Interviewer: The site on this DUF302 domain-containing protein, from Caldilineaceae, combines a partly hydrophobic helix, an exposed strand edge and several acidic side chains. How can a binder cover the nonpolar surface while satisfying the polar groups?

Target sequence: MDVASFIEETLLGLAGIPQIVDSMVNVEGPVADGFGFVDDALYLRFYFNERTGTTAFALIQSDERVWGIDCDNRRGWHLHPVDAAQRHEPSDPKTIGEIMGLIAAALEAIVSSAS

Starting minibinder sequence: NIVEEVLEVLLKLGLITKDEFEKAKKLFEDADSLTIRITKKELKSEKEGRKAMKKLREEAKKNPGLTAVVLVQDPDDDDKYYIFKVIITPTRKN

This is the structural model for those sequences.
Amino acid sequence: MDVASFIEETLLGLAGIPQIVDSMVNVEGPVADGFGFVDDALYLRFYFNERTGTTAFALIQSDERVWGIDCDNRRGWHLHPVDAAQRHEPSDPKTIGEIMGLIAAALEAIVSSAS
Amino acid sequence: NIVEEVLEVLLKLGLITKDEFEKAKKLFEDADSLTIRITKKELKSEKEGRKAMKKLREEAKKNPGLTAVVLVQDPDDDDKYYIFKVIITPTRKN
Repeated sequence: MDVASFIEETLLGLAGIPQIVDSMVNVEGPVADGFGFVDDALYLRFYFNERTGTTAFALIQSDERVWGIDCDNRRGWHLHPVDAAQRHEPSDPKTIGEIMGLIAAALEAIVSSAS
Repeated sequence: NIVEEVLEVLLKLGLITKDEFEKAKKLFEDADSLTIRITKKELKSEKEGRKAMKKLREEAKKNPGLTAVVLVQDPDDDDKYYIFKVIITPTRKN
């Protein structure tokens, strides 16, 4: 996957998540990184490097990671579940579309518990 | 050229028009990187959306970069509309 394809799939996925109302993507060379905001305290952070294949998505609530999924050369794909974000659960490779589905589900869980 | 590839993505997704794409290619010909900011607002009606688009497009003419405004109907709900404001800012390596 290259940076342009990552941006395309990520922006498409973010547009389909109702709670995300503000997003930002920075792109320079092999790297894309950015944010998807629900509000000032709850947001998605993402990163992709096409040279290494490093991919990371994290939901941050009140300055703490409450969910994540990432892949790097050392550990491969792994998941940080919403109820145990400090855990590293091995995961199968995911498409960006699948990751967007997981993000939507995690956001729904977080928003429901806050009410 | 990553800048042009990303602009092509924005065009493909319908976030900028062909005219905006061509303008951006000229404005950003020396850029090494881009920042893309997208805001999404749910609207009560298509009429309210057209009013908001007119205002946002007038404001966009004052910006040094490229600002695009797109009105989209929710594909799953005929009564829901969204306005997307897309701000593209170049960075040059000096």

Designer: The starting design pairs its first strand with the target's, so binder residues 34, 36, 38 and 40 form backbone hydrogen bonds with target Val27, Val25, Ser23 and Val21, respectively. Its first helix lies against the target's helix. Every structure and verdict here is computed, and none has been checked by experiment. Each candidate changes the incumbent, the best binder so far.

Interviewer: What comes of Leu34→Ile, Lys40→Arg and Pro90→Ala?

Designer: This candidate is expected to be a stronger binder and becomes the incumbent. Ile34 keeps the strand pairing, and Ala90 lies off the interface. Like lysine, Arg40 hydrogen-bonds to the backbone of target Ala15, Ile17 and Ile20, but it also reaches Pro18. Isoleucine's preference for strands could help too, so no single substitution earns the credit.

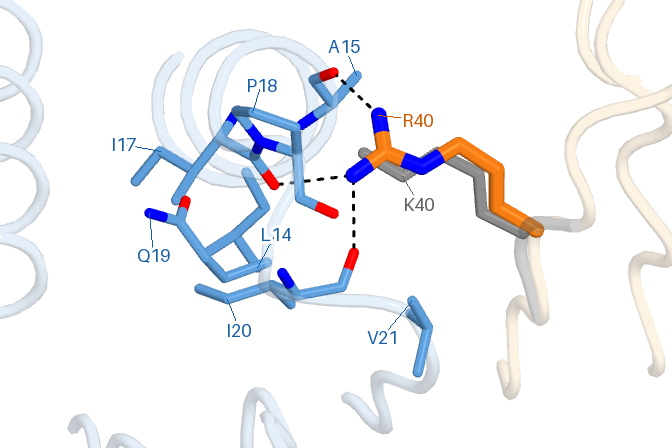
Lys40→Arg near target Ala15 and Pro18, with the old side chain gray, the new one orange and target residues blue. Each close-up shows one of several predicted models, with close polar atoms joined by dashes; only those that persist from model to model count as bonds in the text.

Interviewer: What about Val9→Tyr, Ser33→His and Thr39→His?

Designer: The modelled interface deteriorates sharply. Val9 nestles among target Ala4, Ile7 and Glu8, whereas tyrosine retains only Glu8, and neighboring helix contacts disappear. His33 still meets target Glu28, and His39 trades target Asp22 for a hydrogen bond to Val21. The bulky tyrosine may displace the helix.

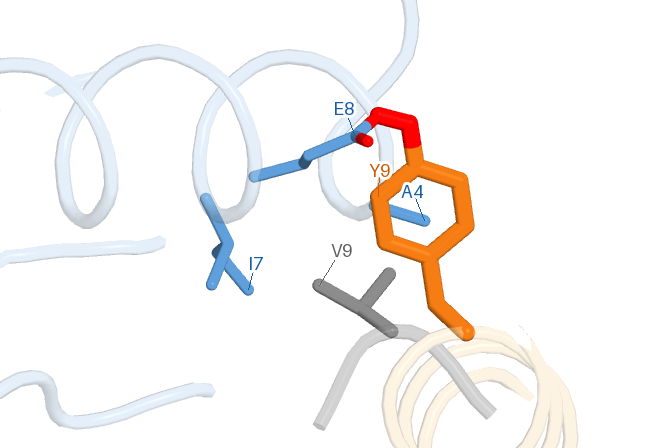
Val9→Tyr beside target Ala4, Ile7 and Glu8.

Interviewer: And Ile2→Thr alone?

Designer: The prediction holds level, so the incumbent stays. At the start of the binder's helix, threonine keeps target Val3 but loses Val27, a contact that seems dispensable.

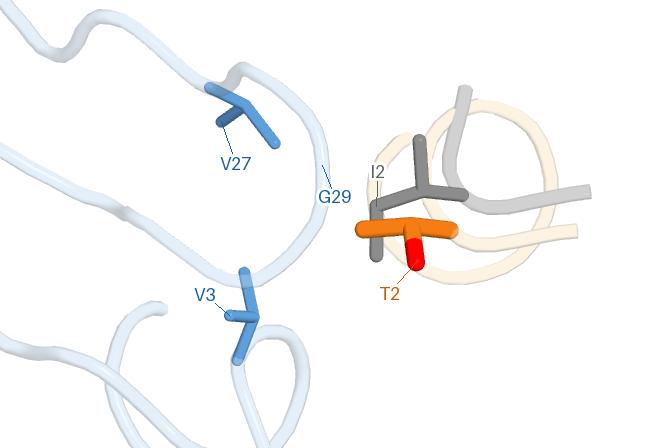
Ile2→Thr near target Val3 and Val27.

Interviewer: How do Val6→Ala, Val9→Gly and Arg40→Val fare?

Designer: They are strongly disfavored by the calculation. Ala6 still reaches target Val27, but Gly9 only grazes the target helix, and Val40 cannot hydrogen-bond to the target loop. Binder Lys12 also loses its salt bridge to target Glu8. Glycine removes nonpolar surface and tends to destabilize helices, making it a plausible culprit.

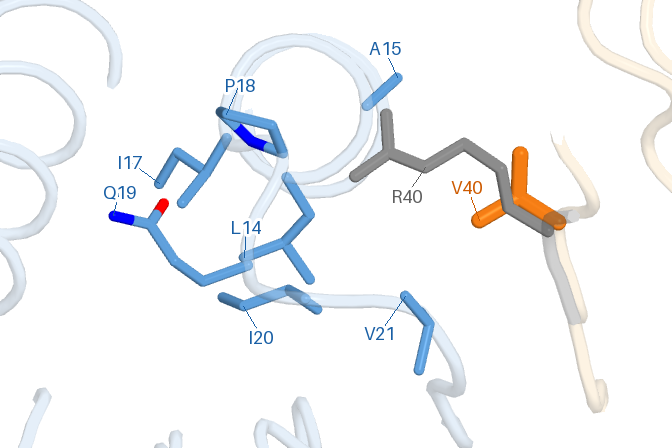
Arg40→Val beside target Ala15, Pro18 and Val21.

Interviewer: What does Leu10→Ile do?

Designer: It leaves the modelled interface about as good as before. Either side chain merely brushes target Leu11 from the binder's helix, so exchanging isomers changes little.

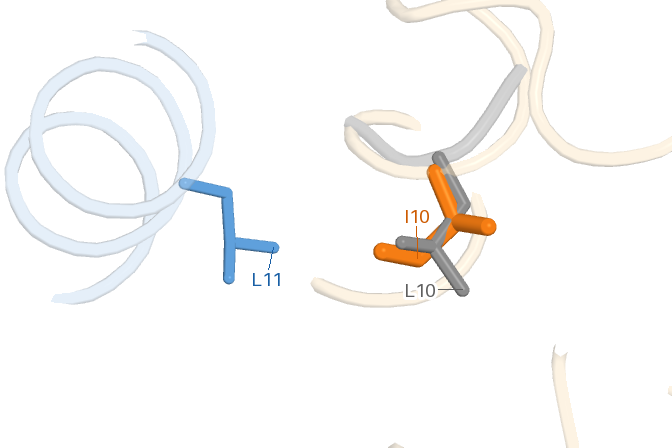
Leu10→Ile near target Leu11.

Interviewer: Suppose we combine Val9→Ile, Arg40→Ile and Lys93→Arg.

Designer: The calculation has no clear preference, and the incumbent remains. Ile9 touches only target Glu8, while Arg93, in a binder loop, preserves the salt bridge to target Glu28. Ile40 keeps its strand pairing but gives up the hydrogen bonds to the target loop, which suggests those bonds are optional.

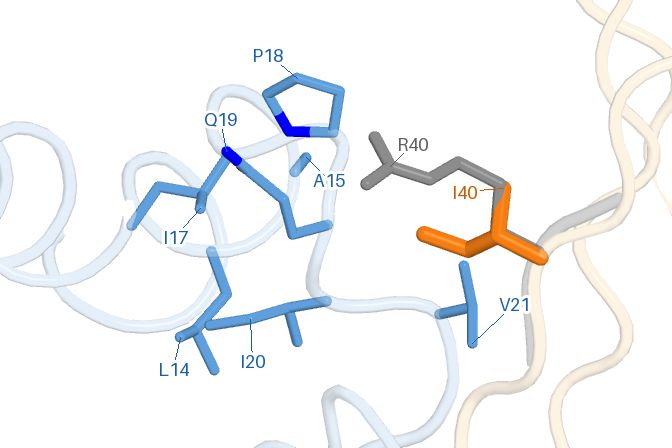
Arg40→Ile beside target Ala15, Pro18 and Val21.

Interviewer: And Arg40→Lys with Arg50→Lys and Lys85→Arg?

Designer: Predicted binding is essentially unchanged. Lys40 reaches the target loop's backbone except at Pro18, and binder positions 50 and 85 lie off the interface. That weakens the case that arginine alone explains the earlier gain.

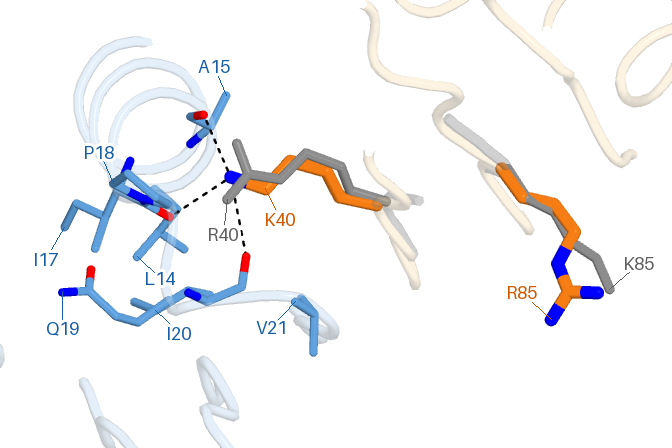
Arg40→Lys and Lys85→Arg, with target Ala15 through Val21.

Interviewer: What happens with Leu10→Arg, Leu13→Ala and Lys93→Ala?

Designer: The result is expected to be a much weaker binder. None of the new side chains holds a contact. Binder Leu13 no longer covers target Glu8 and Leu11, the salt bridge to target Glu28 goes, and Arg10 puts charge in a formerly nonpolar position. Any of these could contribute.

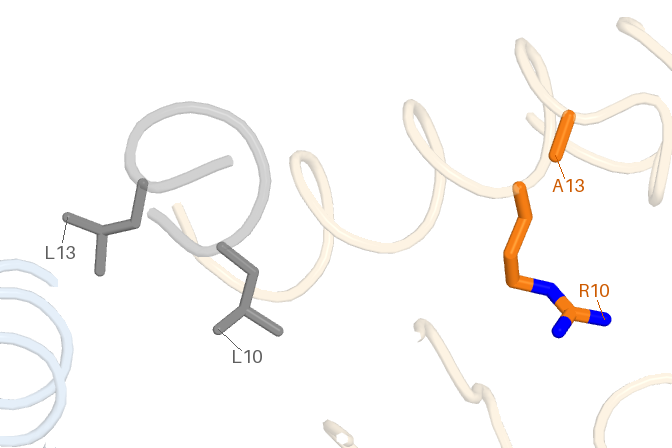
Leu13→Ala and Leu10→Arg, with the old binder overlaid on the new pose and no target residue near enough to draw.

Interviewer: Where do Lys12→Asn, Ile36→Phe and Arg37→Gln lead?

Designer: To a draw in the calculation. Asn12 loses the salt bridge to target Glu8, and Gln37 replaces the one to target Asp22 with a hydrogen bond. Phe36 reaches from the strand to target Ile7, Leu11 and Val25. Its added burial may offset the losses, or those charge pairs may matter little.

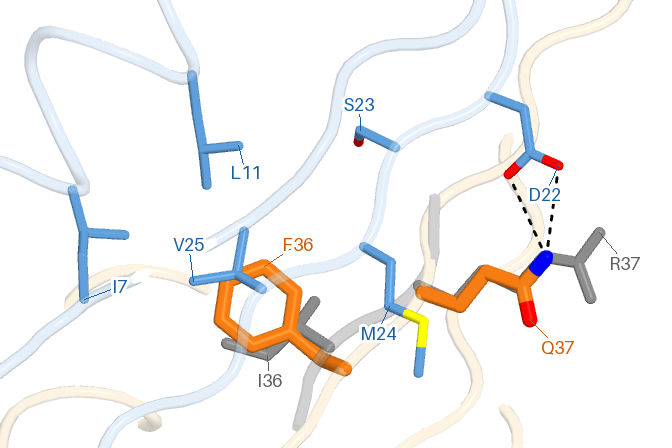
Ile36→Phe and Arg37→Gln with target Ile7, Leu11, Asp22 and Val25.

Interviewer: Consider Ile2→Leu, Ser33→Met and Arg40→Tyr.

Designer: The modelled interface deteriorates. Leu2 shifts from target Val3 toward Glu28, which Met33 also touches. Tyr40 rests against target Val21 without bonding to the loop. Since the Ile40 candidate tolerates losing those bonds, their absence is probably not the whole explanation.

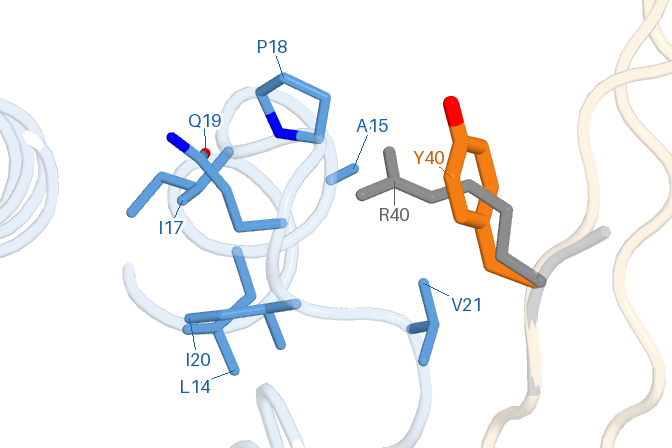
Arg40→Tyr beside target Pro18 and Val21.

Interviewer: What of Val9→Phe, Thr35→Met and Ile38→Ser?

Designer: The calculation disfavors them heavily. Phe9 exchanges target Ala4 and Ile7 for Leu11. On the strand, Met35 loses threonine's hydrogen bond to target Asn26 and its close fit against Met24, while Ser38 stops covering target Leu11. Helix and strand both change, so the blame cannot be apportioned.

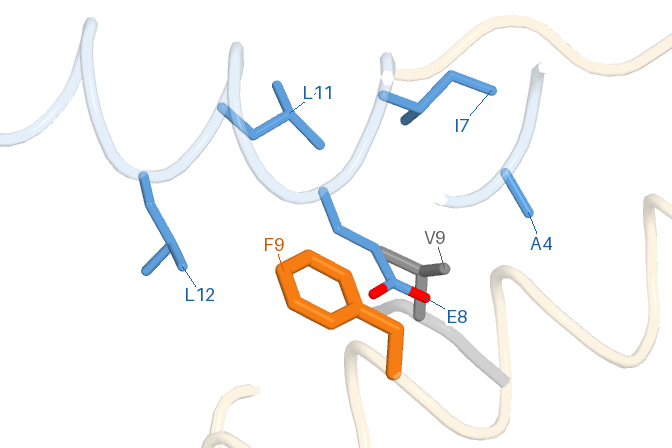
Val9→Phe beside target Ala4, Ile7, Glu8 and Leu11.

Interviewer: And Ile36→Val by itself?

Designer: It is neither favored nor disfavored. The backbone hydrogen bond to target Val25 persists, and valine, also branched at its beta carbon, suits a strand.

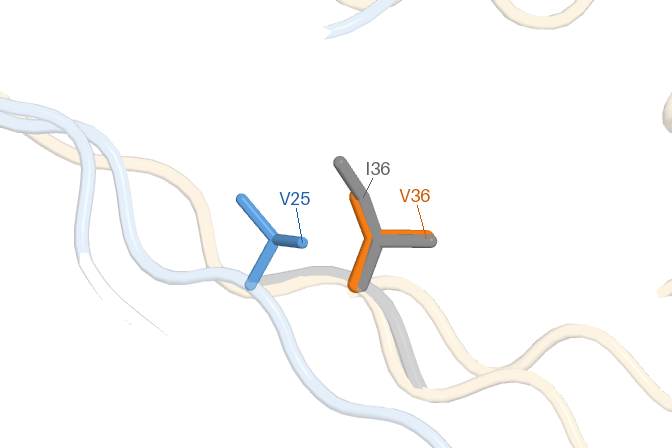
Ile36→Val opposite target Val25.

Interviewer: How about Ile2→Ala, Val9→Leu and Leu10→Lys?

Designer: This is expected to be a far weaker binder, and the prediction cannot place it reliably on the target. New contacts therefore cannot be read. The substitutions all alter the helix's nonpolar face, which may be needed for docking or for the binder's own fold.

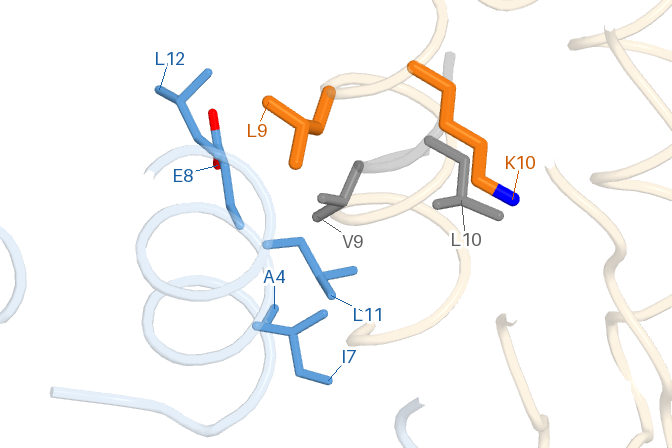
Val9→Leu and Leu10→Lys with target Ala4, Ile7, Glu8 and Leu11.

Interviewer: What does Ser33→Asn bring?

Designer: No appreciable change in the modelled interface. Asparagine, like serine, lies against target Glu28 at the start of the binder's strand, where a small polar residue seems adequate.

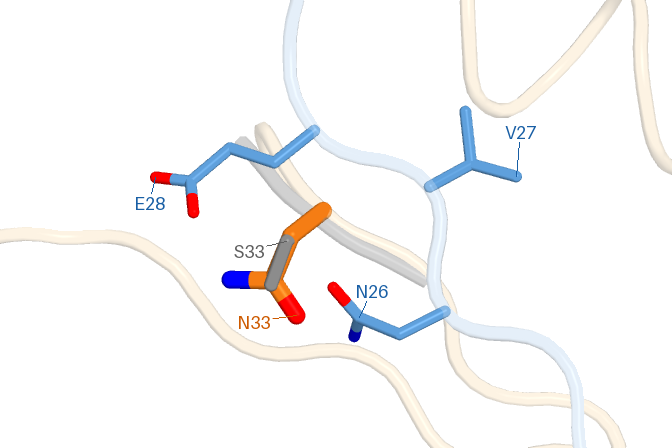
Ser33→Asn beside target Asn26, Val27 and Glu28.

Interviewer: And Glu5→Gln, Lys12→Arg and Arg40→Lys?

Designer: The calculation rates this level with the incumbent. Gln5 removes a like-charge pairing with target Asp2, Arg12 maintains the salt bridge to target Glu8, and Lys40 again bonds to the loop. Relieving that repulsion brings no evident benefit in this combination.

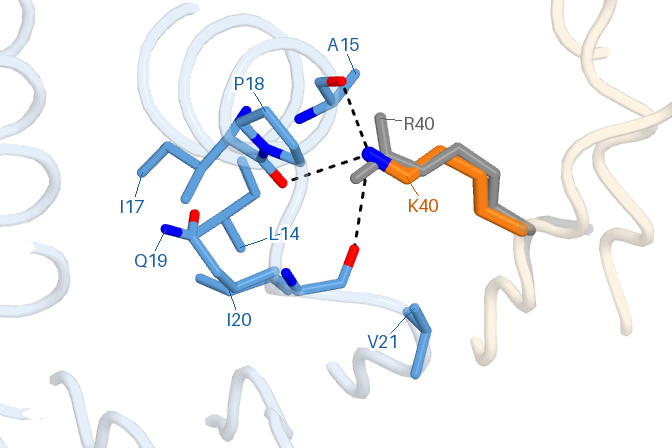
Arg40→Lys near target Ala15, Ile17 and Ile20.

Interviewer: What follows from Lys12→Leu alone?

Designer: Expected binding stays about the same. Leucine loses the salt bridge and hardly reaches target Glu8. That isolates the charge pair as dispensable, perhaps because water competes for both partners.

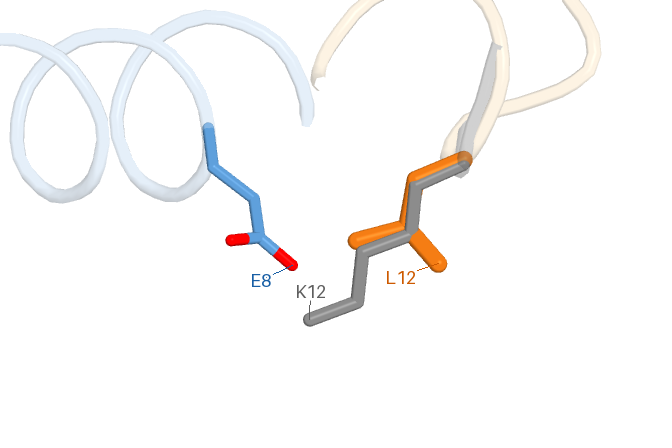
Lys12→Leu near target Glu8.

Interviewer: And Ile34→Trp?

Designer: That is expected to be a weaker binder. Tryptophan keeps the backbone bond and adds side-chain contact with target Val27, but binder Ile2 and Val6 both lose that residue. The large ring appears to crowd out the helix.

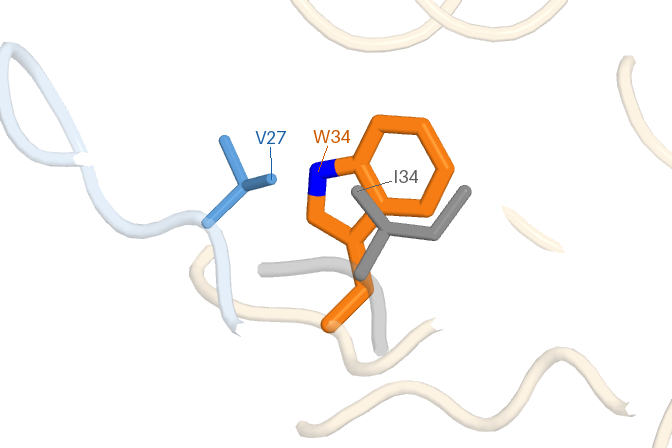
Ile34→Trp against target Val27.

Interviewer: What does Lys62→Asn do?

Designer: The modelled interface improves, and this candidate becomes the incumbent. Position 62, in the binder's third helix, has no lasting target contact with either side chain, so the contacts do not explain the gain.

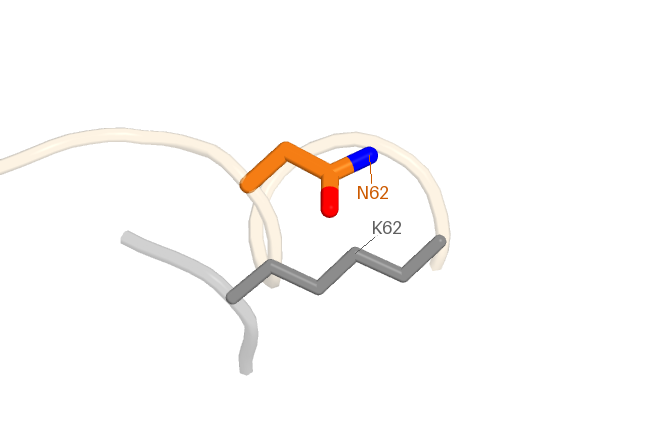
Lys62→Asn, with no target residue near enough to draw.

Interviewer: How do Lys12→Arg, Leu13→Tyr and Asp32→Thr compare with that?

Designer: They are disfavored by the calculation. Arg12 keeps its salt bridge, and Thr32 remains peripheral. Tyr13 gains a hydrogen bond to target Glu8 but loses Leu11, while binder Val9 loses target Ala4. Since Arg12 is tolerated in another candidate, tyrosine's poorer nonpolar fit is a reasonable, though unproven, cause.

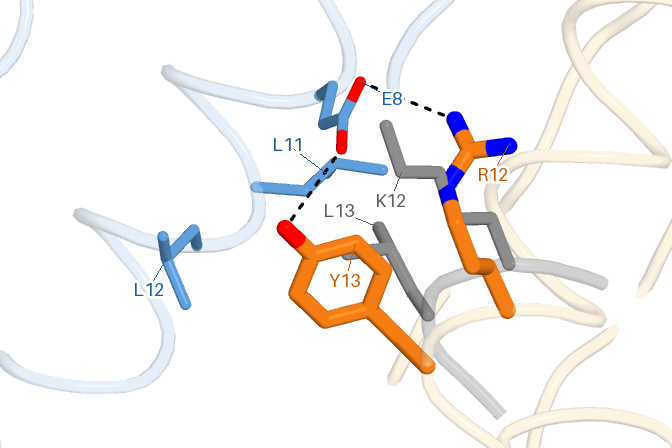
Leu13→Tyr and Lys12→Arg beside target Glu8, Leu11 and Leu12.

Interviewer: Which design comes out best overall?

Designer: The one carrying Leu34→Ile, Lys40→Arg, Lys62→Asn and Pro90→Ala. It has a confidently predicted interface and is expected to be a stronger binder than the starting design.

Final sequence: NIVEEVLEVLLKLGLITKDEFEKAKKLFEDADSITIRITRKELKSEKEGRKAMKKLREEAKNNPGLTAVVLVQDPDDDDKYYIFKVIITATRKN

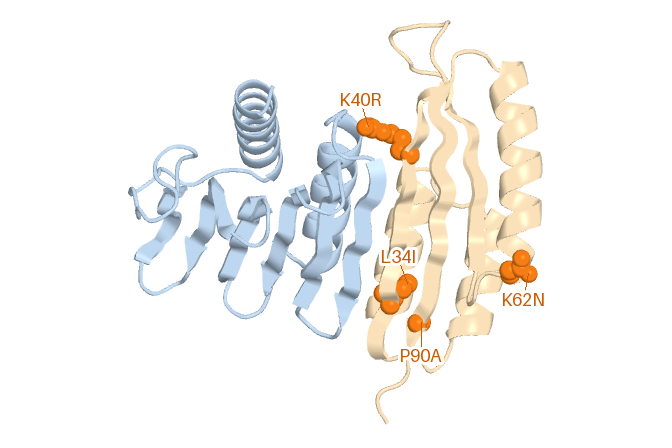
The final complex, with the target pale blue, the binder pale orange and side chains differing from the start as orange spheres.

Interviewer: So what does this target want from a binder?

Designer: The predictions favor a strand paired along target Val21 to Val27, beside a closely fitting nonpolar helix. On that binder strand, they favor isoleucine over tryptophan at 34 and accept isoleucine or valine at 36, or phenylalanine in combination. The best design retains Thr35 against target Asn26 and Ile38 against target Leu11. Arginine or lysine at 40 can bond to the target loop, although isoleucine is tolerated.

On the binder's helix, the predictions favor valine or isoleucine at 9, leucine or isoleucine at 10, and leucine at 13. The salt bridge from position 12 appears optional, and Asn62 is favored for reasons the contacts leave open. Aromatics, glycine or leucine at 9, positive charge at 10, and alanine or tyrosine at 13 occur only in disfavored candidates. They are sensible to avoid, though each comes with other substitutions that may share the blame.